# A nanobody against an HTH cro/C1-type domain-containing protein

The target was an HTH cro/C1-type domain-containing protein.

Target sequence: MEMYNPPHPGEVIKGLWLKPANISITEAAKALAVSRKTLSKIINGNGSVTPEMAVRLSIALGGSAESWIGHQVTYDLWQIKQYKHELGVNVLKVA

Starting nanobody, numbered sequentially along the chain: QVQLQESGGGLVQAGGSLRLSCAASGTISSIIASGWYRQAPGKERELVAGIMADGMILYADSVKGRFTISRDNAKNTVYLQMNSLKPEDTAVYYCAVLSGPPGTPYRLLTYWGQGTQVTVSS

A model of the two together, with the target as the first chain:
């Protein structure tokens, strides 16, 4: 399934895991062994799933760390590609 | 708008198997994740298994190795194969999808099936 403007992985964690099971951010942060602030940033789209967070998510929720990182990368690339023409990057020509 | 149709629940002896189905219709191209949840009497609803649009699969620890989630994209149907069933698996099982309407991907909505009873006799 192809997705236009993919959601931040935090929206997926919230929508798939937390809200349906009535799990608070505080409870989830405890399970992940991170501060509530750290998890809240990710849930709200203001923090990134780092490689370390991806490992924590894979242990606590399942999936692979590579997949969790992939979701973050997919989101980040989409966001950047919306303004790629404004980056001012030229082709590097080498002989 | 996503509509979900569940089937496959029932009564089974411990050690038996059941296969649940969840067929999706409507605005299915906006579905980013699907999942099976269960709620036993007196307990909180829990995620049993989830499958993301990119194919990533998640399982609750209590069902790993016994349950398998899969998807048939041609039929827009998500399955839960439940093997080696235990009385503790007795619950109402719900299918749900997480959907982002076109043009508003940050506003995700959850759509639920009606639920199907799974009863595992000892």
């Amino acid at each position: 399934m192809e997705m236009y403007n993919p959601p931040h992985p935090g929206e997926v964690i919230k929508g798939l895991w937390l809200k349906p099971a009535n799990i608070s951010i505080t409870e989830a942060a405890k399970a992940l062994a991170v501060s509530r602030k750290t998890l809240s940033k990710i849930i709200n789209g203001n923090g990134s799933v780092t490689p370390e967070m991806a490992v924590r998510l894979s242990i606590a929720l399942g999936g692979s760390a590579e997949s969790w990182i992939g979701h973050q990368v997919t989101y980040d690339l989409w966001q950047i590609k919306q303004y790629k023409h404004e980056l001012g990057v030229n082709v590097l020509k080498v002989a | 708008q996503v509509q979900l149709q569940e089937s496959g629940g029932g009564l089974v002896q411990a050690g038996g198997s059941l296969r649940l189905s969840c067929a999706a219709s409507g605005t299915i191209s906006s579905i980013i994740a699907s999942g099976w949840y269960r709620q036993a009497p007196g307990k909180e609803r829990e995620l049993v298994a989830g499958i993301m649009a990119d194919g990533m699969i998640l399982y609750a620890d209590s069902v790993k190795g016994r349950f398998t989630i899969s998807r048939d994209n041609a039929k827009n149907t998500v399955y839960l194969q439940m093997n080696s069933l235990k009385p503790e698996d007795t619950a109402v099982y719900y299918c749900a999808v997480l959907s982002g309407p076109p043009g508003t991907p940050y506003r995700l909505l959850t759509y639920w099936g009606q639920g199907t009873q799974v009863t595992v006799s000892s």

Every structure and binding effect here was computed, and none was tested by experiment.

## CDR1 and CDR3 near the target's Leu16 and Pro7

The first mutant introduced S34G in CDR1, and the predicted verdict for binding was severe impairment. The binder's Ser34 had only grazed the target's Leu16, yet with glycine the complex could not be modeled reliably. So light a contact hardly explained the loss; perhaps glycine loosened the base of the loop.

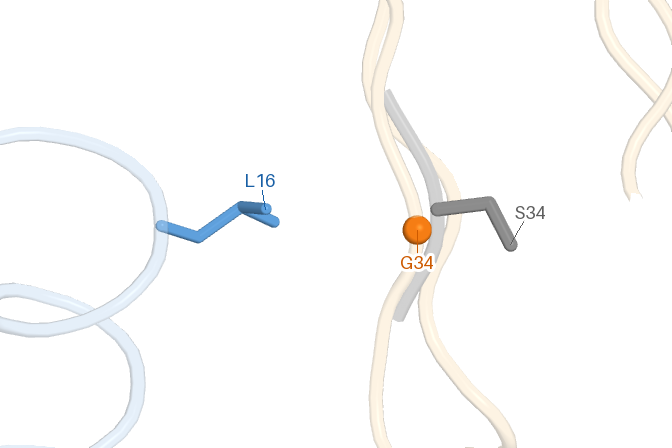
S34G beside the target's Leu16, with the old side chain in gray, the new one in orange and target residues in blue. Dashes in these pictures mark polar contacts in a single prediction; the description keeps to bonds found in a majority of the models.

For predicted binding, L98R in CDR3 was highly detrimental. The binder's Leu98 had rested on the target's Gly15, where the lack of a side chain leaves the helix surface open. Arginine gave no trustworthy pose, perhaps because a long, charged group fitted that spot poorly.

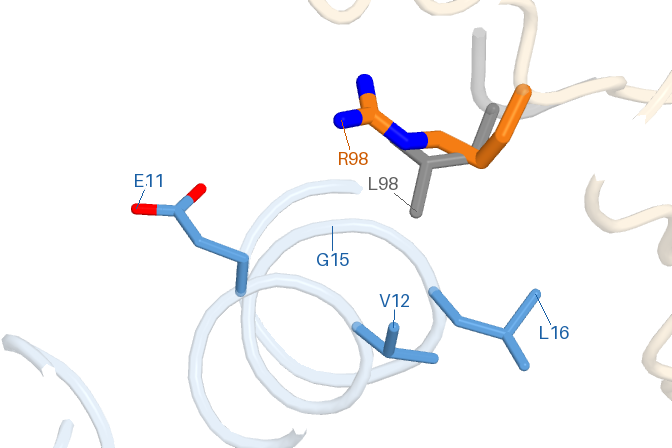
L98R, overlaid on the parent's pose, with the target's Glu11, Val12, Gly15 and Leu16.

After I32V in CDR1, the predicted affinity was about the same. Isoleucine had packed against the target's Met3 and Pro7, while the shorter valine kept only Pro7. The Met3 contact apparently added little, and the starting design remained the parent.

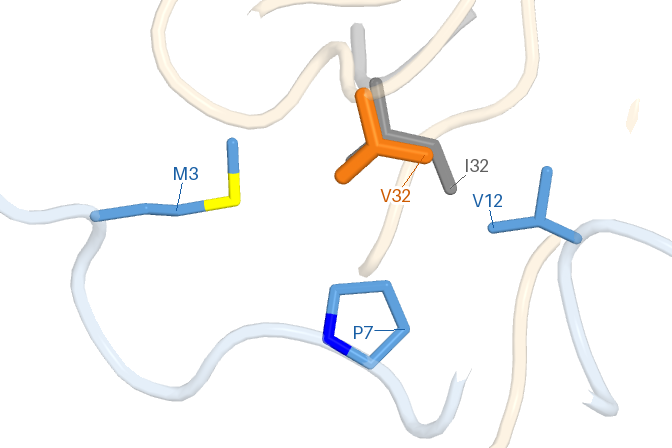
I32V with the target's Met3, Pro7 and Val12.

## CDR2 near the target's Trp17 and His71

For the M52Y mutant, computed affinity declined steeply. The binder's Met52 had lain against Val12 and His71, both in target helices. With tyrosine, no dependable binding mode emerged, suggesting that a flexible chain could fit where a rigid ring could not.

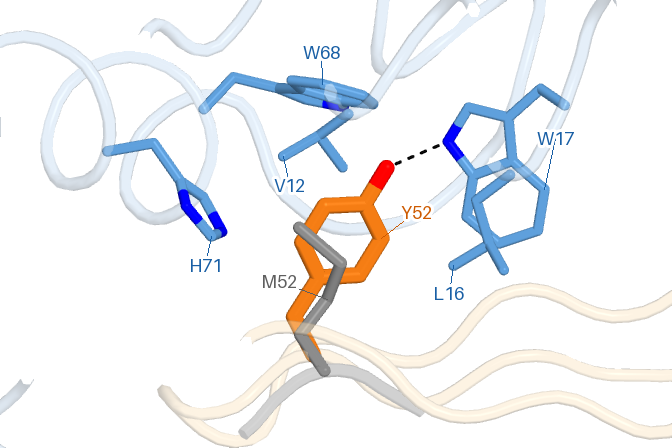
M52Y among the target's Val12, Leu16, Trp17, Trp68 and His71.

Versus the parent, L58G was predicted to be a much weaker binder. Leucine had packed against the target's Trp17 and Gly62, and without it the model could not place the nanobody with confidence. Removing the side chain probably left a hydrophobic patch uncovered.

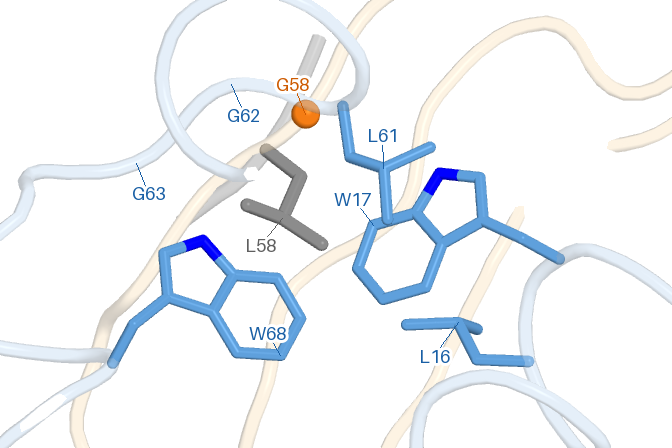
L58G with the target's Trp17, Leu61, Gly62 and Trp68.

When Y59H was introduced next door, the computed verdict was essentially no change. Both tyrosine and histidine merely brushed the target's Leu61, so neither ring seemed to contribute much.

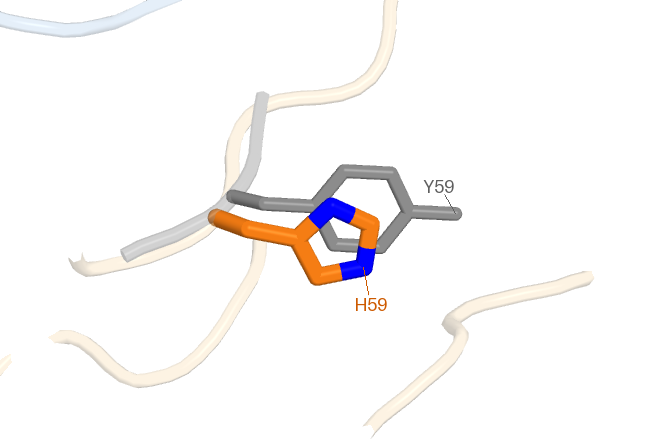
Y59H, with no target residue close enough to be drawn.

## The rim and the Gly15 patch

For modeled binding, Y106H in CDR3 was roughly neutral. Tyrosine had hydrogen-bonded to the target's Gln79, whereas histidine made only glancing contact with Asn5, Pro6, Glu11, Tyr75 and Gln79. The bond was apparently dispensable, as can happen when water offers an equally good partner.

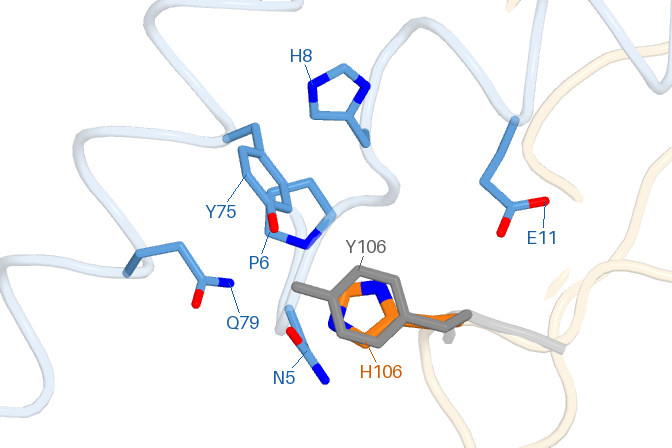
Y106H with the target's Asn5, Pro6, Glu11, Tyr75 and Gln79.

After I28V in CDR1, the expected affinity was much as before. Neither side chain had a lasting contact with the target. Elsewhere, the binder's framework Leu47 lost its packing against the target's Leu16, at no evident cost.

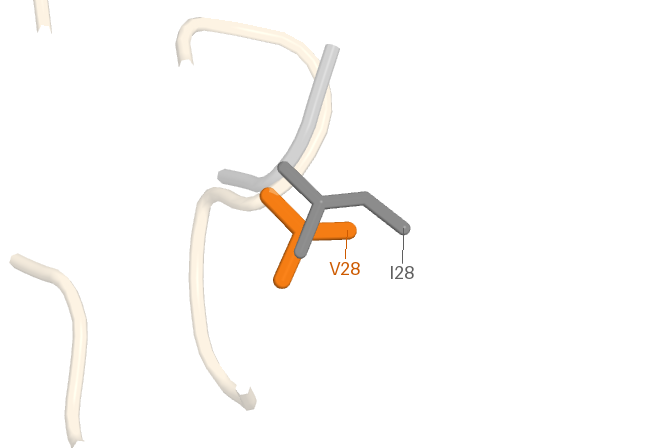
I28V, with no target residue near enough to appear.

For the L98I mutant, predicted affinity declined. Leucine's contact with the target's Gly15 gave way to an uncertain pose. Isoleucine is just as large and similarly hydrophobic but branches closer to the backbone, so shape probably mattered here.

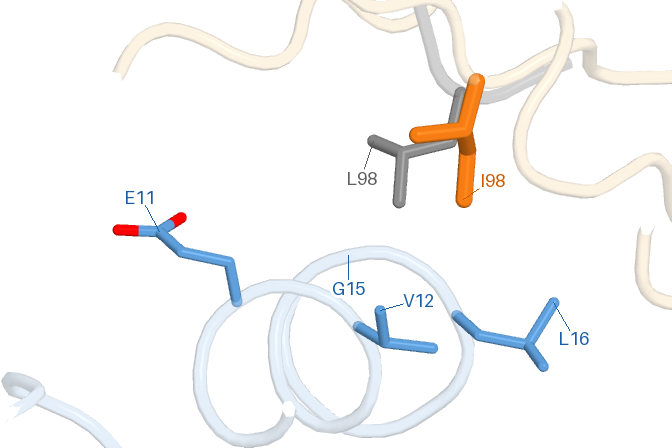
L98I with the target's Glu11, Val12, Gly15 and Leu16.

Versus the parent, A53V in CDR2 was probably an equally good binder. Alanine had skimmed the target's Met1, and valine skimmed Met3 instead. The extra bulk found no firm packing on the target's N-terminal end.

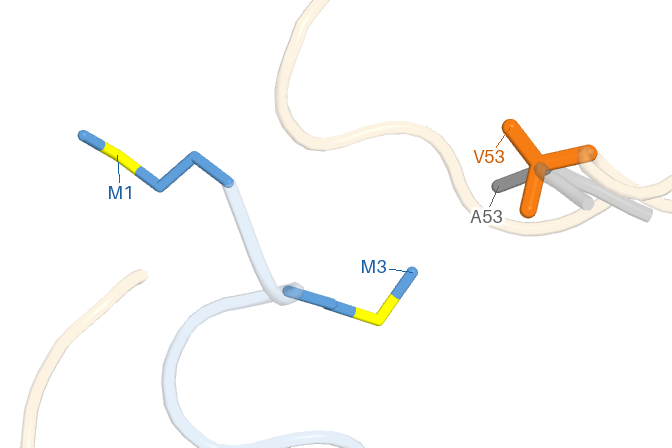
A53V near the target's Met1 and Met3.

When L98F was introduced, the predicted verdict was impairment. Where leucine had sat on the target's Gly15, phenylalanine yielded no convincing complex. Hydrophobicity alone again seemed insufficient, and the starting design was still the parent.

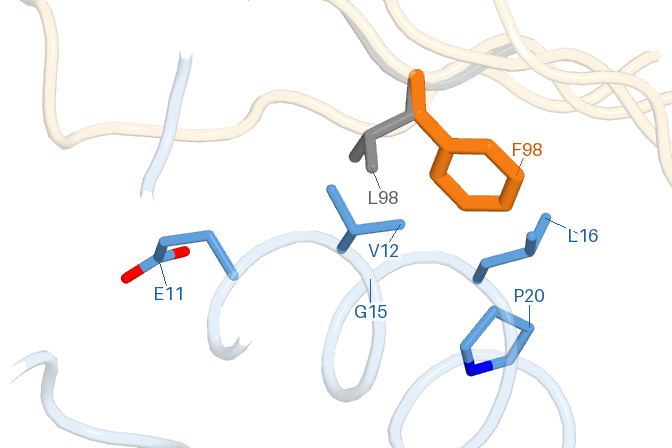
L98F with the target's Val12, Gly15, Leu16 and Pro20.

## Around the target's His71 and Glu11

For computed binding, D54S in CDR2 was strongly detrimental. The binder's Asp54 had formed a hydrogen bond with the target's His71, and the serine mutant had no reliable pose. Serine can also hydrogen-bond, but it probably lacked the reach or the charge of the carboxylate.

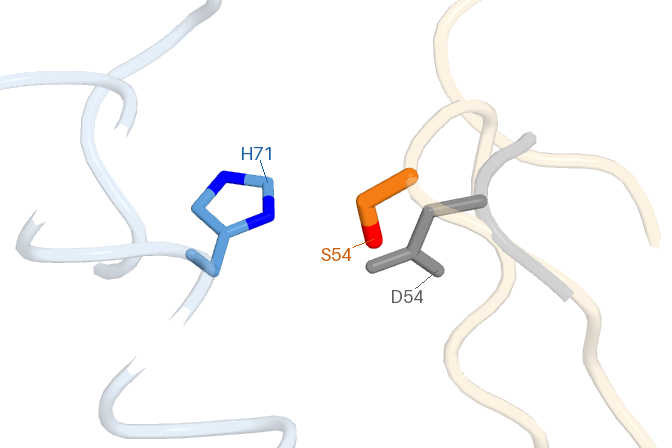
D54S beside the target's His71.

After G100R in CDR3, the predicted affinity was higher. Glycine had made no consistent contact, but arginine packed against the target's Pro7 and formed a salt bridge with Glu11. Its long stem and positive tip appeared well matched to a proline ring beside an acidic residue. This mutant became the parent.

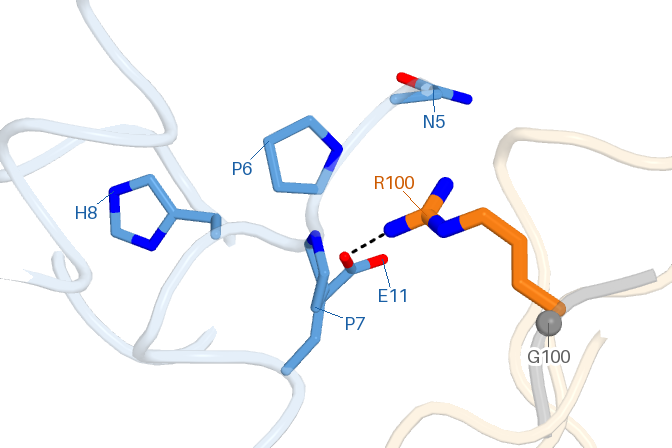
G100R with the target's Asn5, Pro7 and Glu11.

For the P105R mutant, also in CDR3, modeled affinity held about steady. In the new parent, Pro105 had no persistent target contact, and arginine only grazed the target's Asn5. Unlike the binder's Arg100, it found no acidic partner, and the swap was not kept.

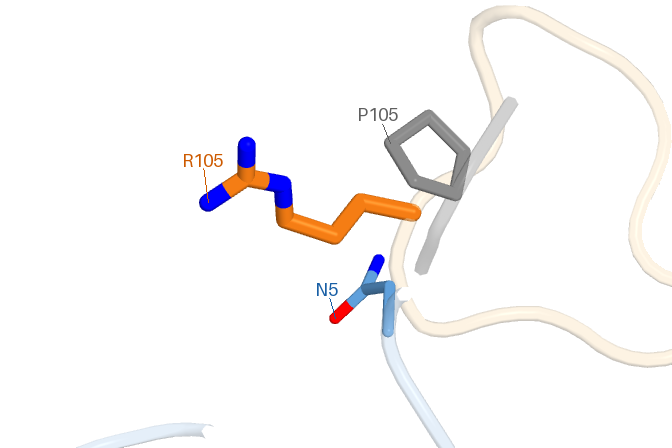
P105R near the target's Asn5.

Versus the parent, M56Y in CDR2 was predicted to bind far more weakly. Methionine had packed along the target's helical Ser67, Trp68 and His71, while tyrosine left the pose unresolved. As at binder position 52, a stiff ring seemed a poor substitute for a pliable chain.

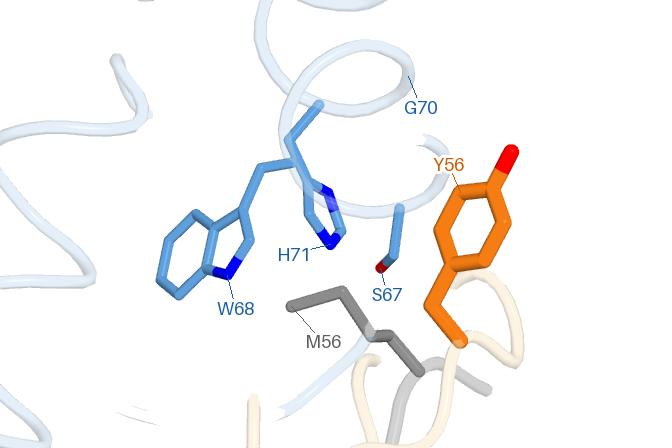
M56Y with the target's Ser67, Trp68, Gly70 and His71.

## The hydrophobic face and the N-terminal loop

When L58V was introduced in CDR2, the predicted verdict was improvement. In this parent, leucine had touched the target's Trp17, Gly62 and Trp68, and valine kept the first two. Elsewhere, the backbone of the binder's Pro105 gained a hydrogen bond to the target's Asn5. Taken with the glycine result, this suggested that the site needed a hydrophobic side chain, and that a compact one let the nanobody settle better. The swap joined G100R in the parent.

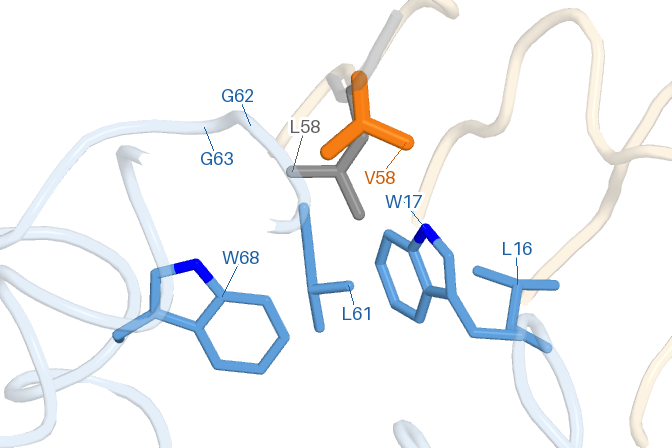
L58V with the target's Trp17, Gly62, Gly63 and Trp68.

For predicted binding, L98P was very detrimental. Leucine now rested on the target's Gly15 and Leu16, and proline produced no credible pose. It may have both removed that packing and distorted CDR3. All four replacements here were consistent with a need for leucine's particular shape.

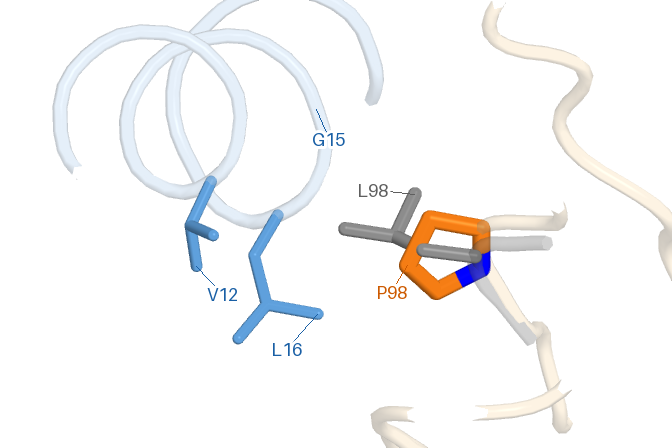
L98P, overlaid on the parent's pose, with the target's Val12, Gly15 and Leu16.

After I32Y in CDR1, the computed affinity was higher. Isoleucine had reached only the target's Met3 and Pro7. Tyrosine kept both, added packing against Asn5 and Pro6, and hydrogen-bonded to the backbone of Tyr4 and Asn5. Trimming this residue to valine had changed little, so the gain probably came from a broad ring and a hydroxyl engaging more of the loop. The swap was kept.

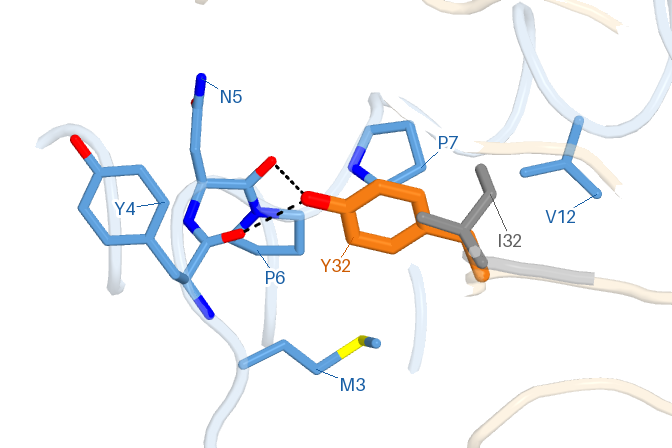
I32Y along the target's Met3, Tyr4, Asn5, Pro6 and Pro7.

## The whole interface

The best design carried G100R, L58V and I32Y. Its interface was modeled with confidence, and it was predicted to bind far better than the starting nanobody.

Final sequence: QVQLQESGGGLVQAGGSLRLSCAASGTISSIYASGWYRQAPGKERELVAGIMADGMIVYADSVKGRFTISRDNAKNTVYLQMNSLKPEDTAVYYCAVLSRPPGTPYRLLTYWGQGTQVTVSS

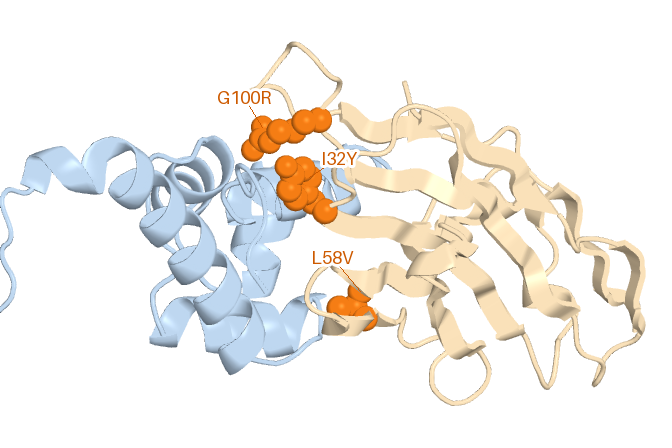
The final complex, with the target in pale blue, the binder in pale orange and side chains that differ from the start as orange spheres.

## What the target wants

The predictions favored a closely fitted hydrophobic center. On the binder, that meant leucine at 98 over the target's Val12, Gly15 and Leu16, and compact valine at 58 against Trp17 and Gly62. It also meant flexible methionines at 52, against Val12, Trp17 and His71, and at 56, against Gly63, Ser67 and Trp68. The binder's framework residues Tyr37, Arg45, Leu47 and Trp112 together engaged the target's Leu16, Trp17 and Pro20, though they were never varied.

Around that center, the models favored polar groups with definite partners: binder Asp54 for the target's His71, Arg100 for Glu11, and Tyr32 for the backbone and prolines of the N-terminal loop. Binder positions 28, 53, 59, 105 and 106 tolerated the swaps tried, without predicted gain.

The predictions argued against tyrosine at binder positions 52 and 56, glycine at 34 and 58, serine at 54, and every tested replacement for Leu98.